# Side-chain replacements in a nanobody directed at a CHY-type domain

The target is a CHY-type domain-containing protein from Saccharomycetales yeasts, and the sequence used may be a single domain of it. The binder is a nanobody of 124 residues. All structures and outcomes here are computed, and none has been tested experimentally.

Target sequence: MPLVLGPVVDNETRCVHYHSSLDVIAIKFKCCGRFYPCYKCHEECETHPVEKWPKAELATAQIILCGCCKSLLTFLEYSGHGDRCMSCGANFNPGCSNHYDIYFDVEKKKERITDEI

Starting nanobody: QVQLVESGGGLVQAGGSLKVSCAASGRTSYISRTAWFRQAPGKEREFVSGISRDGSTDYADSVKGRFTISRDNTKNTVSLQMDSLKPEDTAVYYCAAVMALYVIEIKEENYLYWGQGTQVTVSS

Predicted structure:
């Protein structure tokens, strides 16, 4: 299990900023290689800015920690499995997708009227 | 944010005793471990002693039996009692703290907050 830094509040990587029952991940930050529960934890504890993971690495870099089972996931494994851990089945917070563009070089979700009908 | 301030350094004769203290302020309730490191002139900084939230303590082999780390949670202070001091203990002593999930081993590079250091000089 990698070391998770920041103001964590339990053994499933919840932190002072995000601590609902579904807030059970930590993220490896490209800029420093350290795991934090969220970008606010990184901002509070580090003096350098967040560097996004490049698109080419999202399928291969093991950058998501499931706080429930301690498995490491790639971004594609994390985001592509129905908001559940593929290893243990724990539910993830689907709202984390609103912040993907902070951590990862991905297209920000757009409001699409024609696609949603 | 956590700020750490060391105090209690000074000059002492070999065989003597000295107590250094580390006062923490800010978001101190999330500190999972506080440790002392030291750096002698021309040498790499080295671990001396640490204390974890659960009260467990660790010591470098070079100081075991001579140094005692303790914590006062009401004062947010971690202290290092240094007995039977040797000239080899001469160094700048640094307090460091980390907020992390509990782990048995935390490396120097994982410590997030550092004090300015306090000089301890042991004369022969």

Numbering runs sequentially along each chain and follows no antibody scheme. The site consists mainly of target loop residues between M1 and H17, together with R34 on a strand and E44 and C45 in a helix.

In the starting nanobody, CDR1 residue R27 forms a salt bridge with target E44, and Y30 lies against target P7 and V16. In CDR3, M99 and L101 make backbone hydrogen bonds with target G6 and V4, respectively. Binder A100 and N110 rest on target L3, E109 hydrogen-bonds through its backbone to target R34, and L112 meets target C45. Each candidate is made from, and compared with, the best design so far, called the working design.

## R27L+Y30L+A100S+L112F

The R27L+Y30L+A100S+L112F variant is predicted to bind far less strongly. It has no reliable pose, so only the former contacts can guide interpretation. Leucine at 27 cannot keep the salt bridge to target E44, and phenylalanine at 112 may crowd target C45, but neither can be singled out.

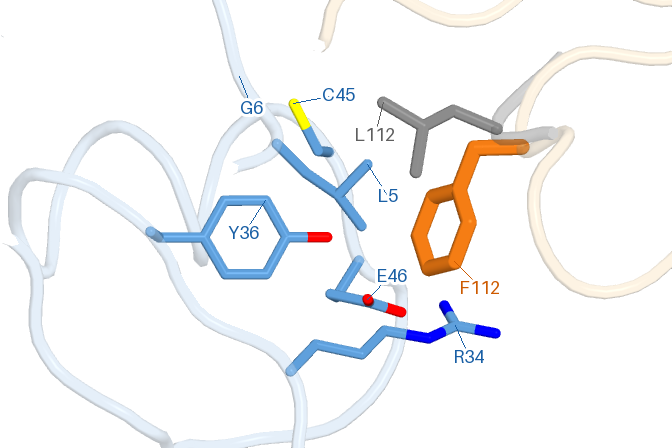
L112F overlaid on the earlier pose near target R34, Y36 and C45, with the old side chain gray, the new one orange and target residues blue. Throughout, dashed lines are the polar contacts of just the one model drawn; only those that persist from model to model count as bonds in the text.

## V103I+I104T+K107R+L112G

V103I+I104T+K107R+L112G is predicted to be strongly unfavorable, leaving the nanobody's position uncertain. Of these CDR3 residues, only L112 has a steady target contact beforehand. Glycine removes the side chain facing target C45 and may loosen the loop.

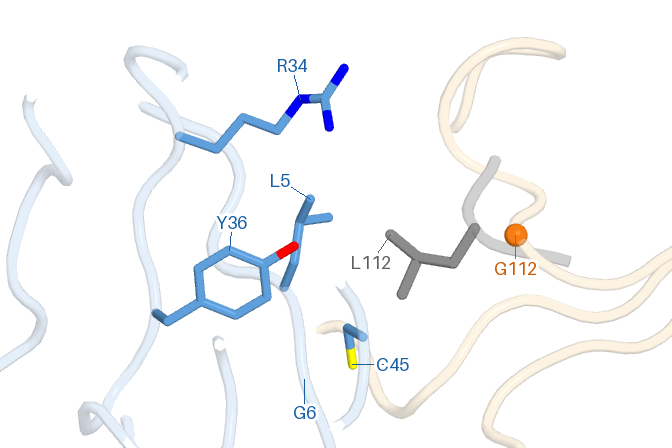
L112G beside target L5, R34, Y36 and C45.

## L101G+N110D+L112Y

With L101G+N110D+L112Y in place, predicted binding falls sharply, and no dependable complex emerges. Glycine gives up the leucine's packing against target V4, V8 and N11, a plausible cost. The replacements facing target L3 and C45 cannot be judged separately.

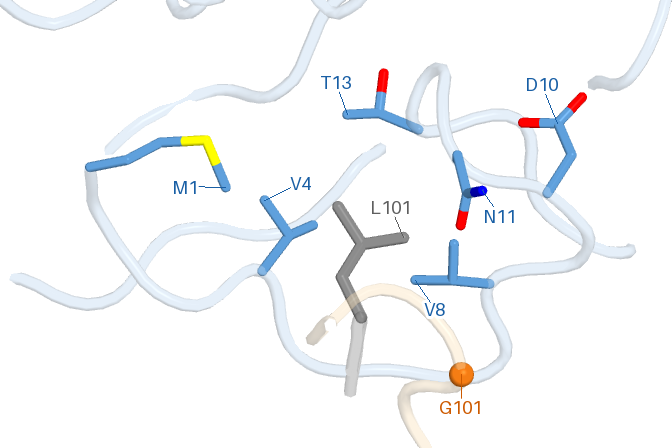
L101G among target V4, V8, N11 and T13.

## D58E+K107P+N110Y

Modelled binding under D58E+K107P+N110Y is impaired, though less severely, and the pose is again uncertain. Neither D58 in CDR2 nor K107 steadily touches the target in the working design. Proline could distort CDR3, or tyrosine could be too bulky where N110 meets target L3.

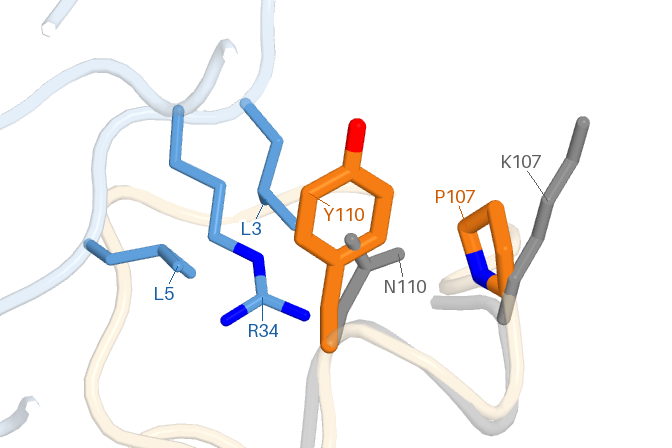
N110Y and K107P near target L3, L5 and R34.

## L101F+L112F+Y113R

Incorporating L101F+L112F+Y113R is expected to reduce affinity greatly. Rigid rings replace the leucines at target V4 and C45, while Y113, which only grazes target E44 and C45, becomes cationic. The rings may fit poorly, although no settled pose exists to confirm this.

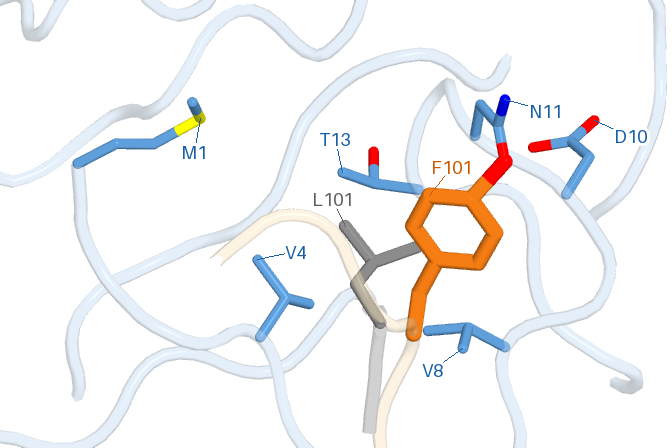
L101F beside target V4, V8, N11 and T13.

## Y30R+L101I+Y113T

The Y30R+L101I+Y113T variant is computed to bind much more weakly, and its placement is unresolved. Arginine brings a positive charge to the nonpolar target residues P7 and V16. Isoleucine keeps position 101 hydrophobic but branches next to the backbone, which might disturb its pairing with target V4.

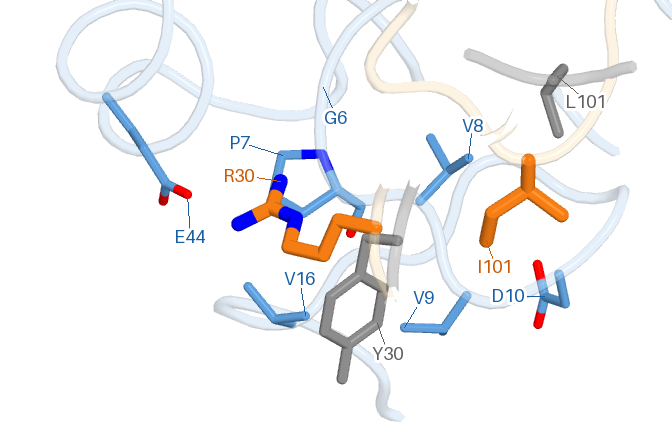
L101I and Y30R overlaid on the earlier pose near target P7, V8 and V16.

## R27Q+Y30K

For R27Q+Y30K, the prediction is strongly unfavorable, with no trustworthy pose. Glutamine lacks the charge that pairs with target E44, and lysine replaces the ring over target P7 and V16. Changes confined to CDR1 thus appear sufficient to upset the interface.

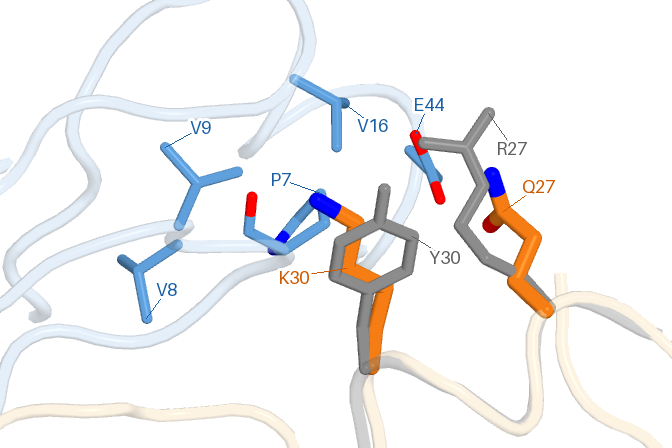
Y30K and R27Q overlaid on the earlier pose near target P7, V16 and E44.

## V98G+N110G+L112P+Y113D

With V98G+N110G+L112P+Y113D in place, computed binding drops steeply and the docking becomes ambiguous. The original side chains meet target L3 and C45 and brush L5 and E44. Glycines and a proline may reshape the base of CDR3, while aspartate at 113 could be repelled by target E44.

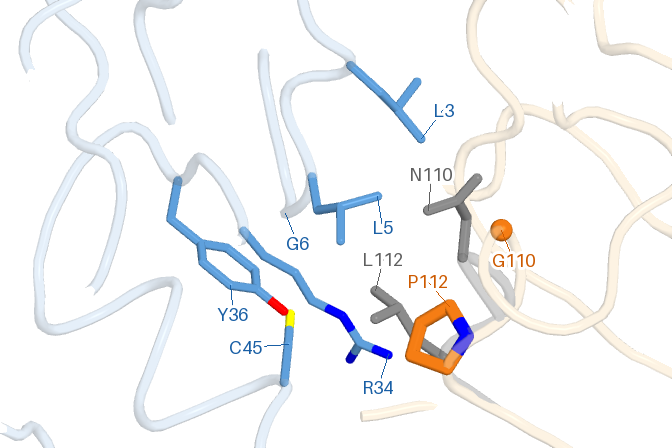
L112P and N110G overlaid on the earlier pose near target L3, R34 and C45.

## L101K+Y113M

Predicted binding under L101K+Y113M is severely impaired, and no pose is well supported. Lysine carries a charge into the place that leucine fills against target V4 and V8, which may be costly. The loss of the ring at 113 could also contribute.

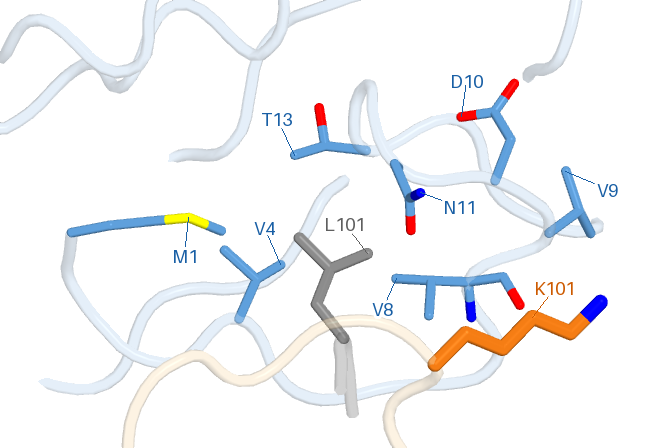
L101K overlaid on the earlier pose near target V4, V8, D10 and N11.

## Y30W+L101F+L112A

Incorporating Y30W+L101F+L112A is predicted to lower affinity substantially, without yielding a reliable complex. Larger side chains now occupy the positions facing target P7 and V4, and a smaller one faces C45. Phenylalanine at 101 again accompanies a loss, though never on its own.

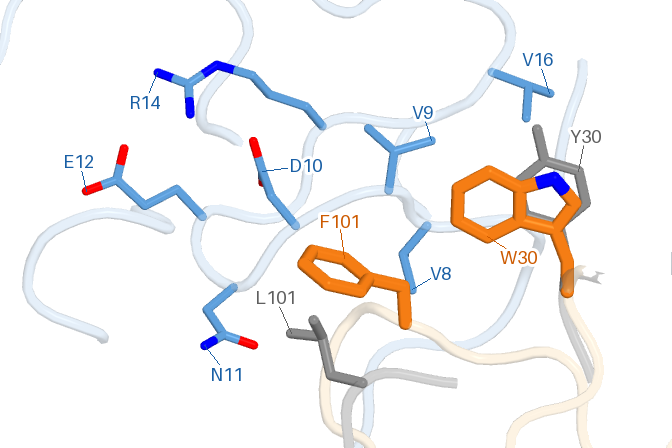
L101F and Y30W overlaid on the earlier pose near target V8, N11 and V16.

## Y30E+L101M+N110D

The Y30E+L101M+N110D variant is predicted to bind more strongly, and it becomes the working design. Binder E30 still lies against target P7 and V16, so that contact needs no ring, and D110 stays on target L3. M101 keeps the backbone bond to target V4 and the packing on V4 and N11, while exchanging V8 for T13. A flexible, unbranched side chain may follow this loop better than leucine does, though the gain belongs to the replacements jointly.

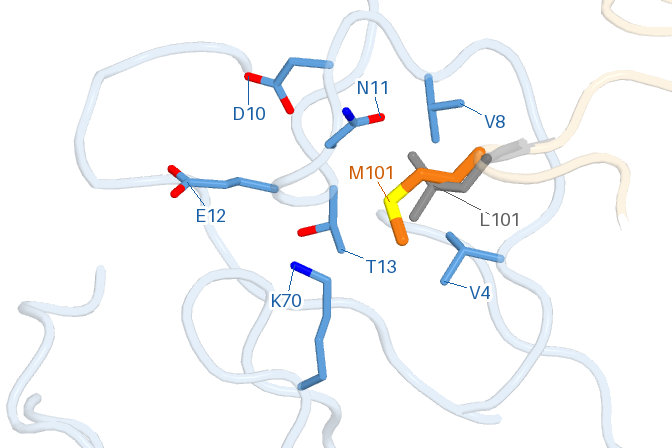
L101M among target V4, V8, N11 and T13.

## E30Y+M99Y+A100S+M101V

E30Y+M99Y+A100S+M101V is computed to be highly unfavorable, and the pose loses definition. The candidate restores tyrosine at 30 and alters the CDR3 stretch that runs along target L3 to P7. Valine is probably too short to reach target N11 and T13, but the other replacements confound that reading.

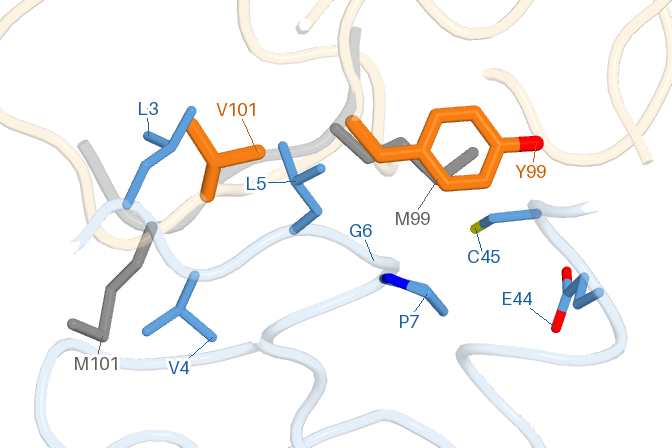
M101V and M99Y overlaid on the earlier pose near target V4, G6, P7 and E44.

## S29R+M99F+L112A

With S29R+M99F+L112A in place, predicted binding rises, and all three replacements are carried forward. Binder F99 retains the backbone bond to target G6 and the packing on G6 and P7, and now reaches C45. A112 also touches target C45, and its small size may leave room for the ring. R29 in CDR1 makes no steady contact.

Elsewhere, binder D110 gains a salt bridge with target R34, and binder R27 settles against target V16. Binder A100 and Y102 lose contact with target L3 and K70, respectively. L112A also appears in an earlier losing candidate, so its value may depend on its companions.

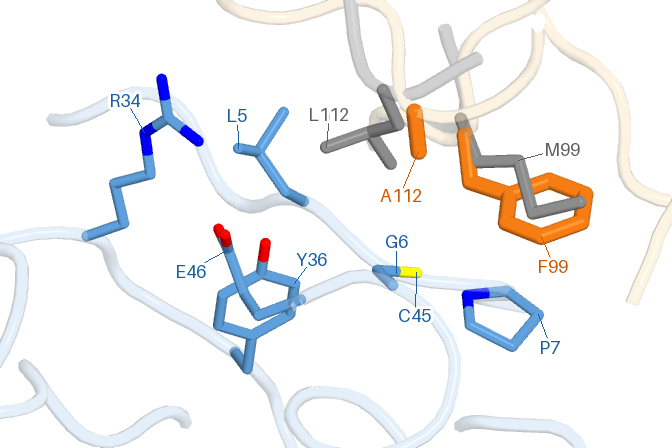
M99F and L112A near target G6, P7, R34 and C45.

## F99Y+Y102H+Y113A

Modelled binding under F99Y+Y102H+Y113A is greatly impaired, with no credible placement on the target. In the working design, Y102 rests on target M1, and Y113 hydrogen-bonds to the backbone of target E44. Alanine cannot make that side-chain bond, which is one possible cause.

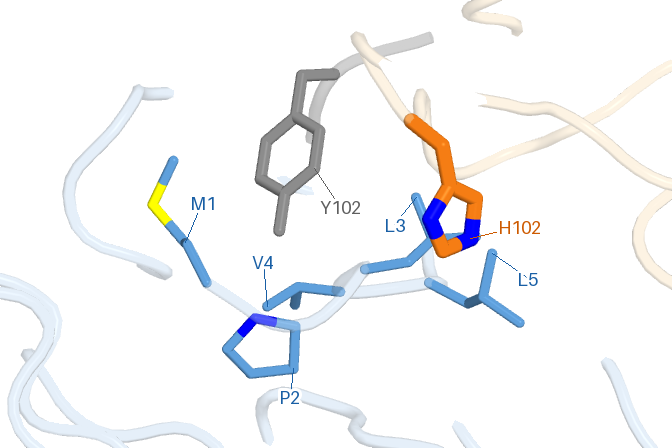
Y102H overlaid on the earlier pose near target M1, P2 and L3.

## E105D+I106V+K107R+A112S

Incorporating E105D+I106V+K107R+A112S is expected to boost affinity, and this candidate becomes the working design. Binder S112 keeps the packing on target C45 and adds a hydrogen bond to its backbone, something alanine's methyl group cannot do. V106 maintains the contact with target L3, D105 just brushes L3, and R107 has no steady partner. The new bond is the most evident explanation, although no variant isolates it.

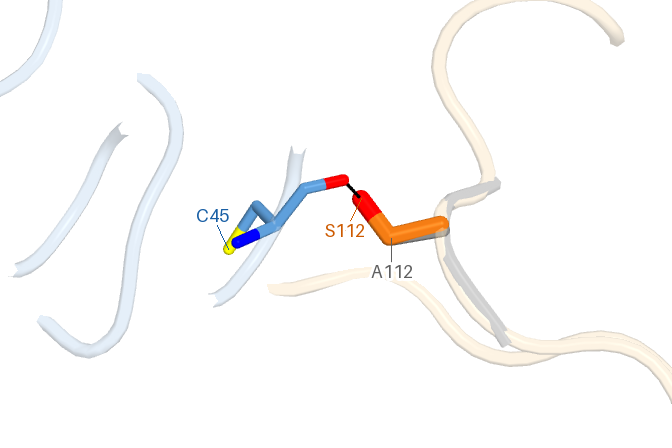
A112S beside target C45.

## M101L+V106S

The M101L+V106S variant is expected to bind far less strongly, and its pose is indeterminate. In the working design, M101 spans target V4, V8, N11 and T13, while V106 covers target L3. Leucine may shorten that reach, and serine offers little nonpolar surface to L3. Either could account for the loss.

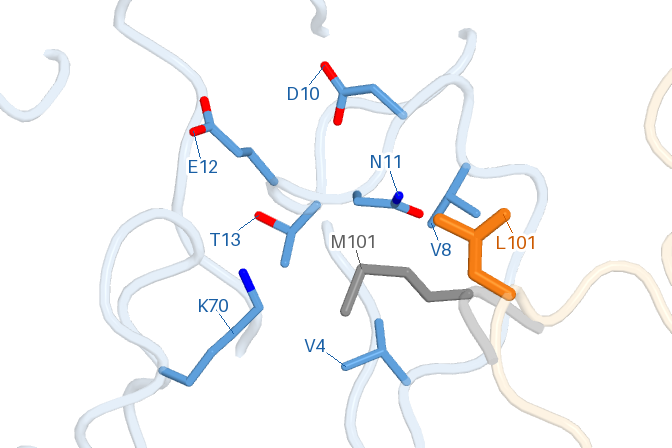
M101L overlaid on the earlier pose near target V4, V8, N11 and T13.

## F99Y+Y102K

F99Y+Y102K is predicted to be favorable, and both replacements are kept. Binder Y99 preserves the backbone bond to target G6 and the packing on G6, P7 and C45, and its hydroxyl allows a new hydrogen bond to target E44. K102 only skims target M1 and L3, so the contacts suggest no benefit from it. Tyrosine at 99 also occurs in two losing candidates, whose accompanying replacements may have outweighed it.

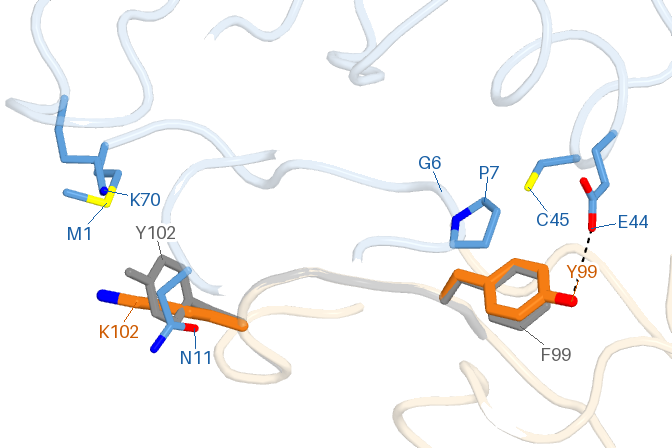
F99Y and Y102K near target M1, G6, P7, E44 and C45.

## The resulting design

This last candidate is the best overall. It has a confidently modelled interface and is predicted to bind far better than the starting nanobody, from which it differs by S29R+Y30E+M99Y+L101M+Y102K+E105D+I106V+K107R+N110D+L112S.

Final nanobody: QVQLVESGGGLVQAGGSLKVSCAASGRTREISRTAWFRQAPGKEREFVSGISRDGSTDYADSVKGRFTISRDNTKNTVSLQMDSLKPEDTAVYYCAAVYAMKVIDVREEDYSYWGQGTQVTVSS

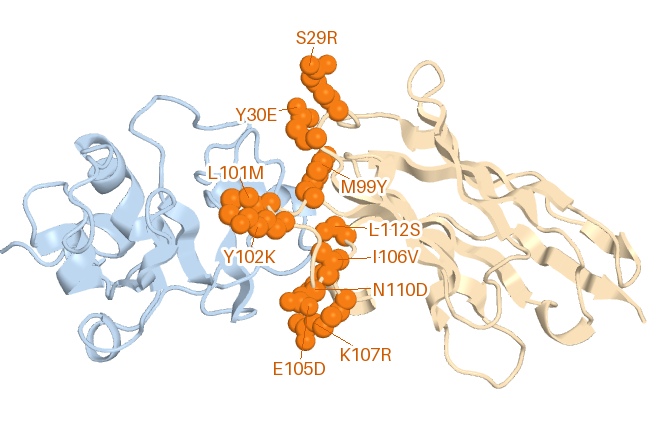
The whole final complex, with the target pale blue, the nanobody pale orange and side chains that differ from the start as orange spheres.

## What this target wants from a binder

The predictions favor a CDR3 that pairs its backbone with target G6 and V4 through binder positions 99 and 101. Position 99 suits an aromatic ring against target P7 and C45, with tyrosine also bonding to E44. Position 101 suits the long, flexible, uncharged methionine. Target L3 is covered by a small hydrophobic residue at 106 and by aspartate at 110, which also forms a salt bridge with target R34, alongside the backbone bond from binder E109.

At the target helix, the favored arrangement has arginine at 27 paired with E44, tyrosine at 113 bonded to the E44 backbone, and a small serine at 112 bonded to the C45 backbone. The backbone of framework residue Q1 also bonds to target E44. Glutamate at 30 joins binder R27 over target P7 and V16.

The predictions disfavor candidates that replace R27 or Y113, put a positive charge at 30, or place glycine, lysine, phenylalanine or a β-branched residue at 101. The same holds for an aromatic residue, glycine or proline at 112, and for serine at 106. Because every candidate combines several replacements, these preferences are inferences about combinations, and any single replacement may behave differently in another context.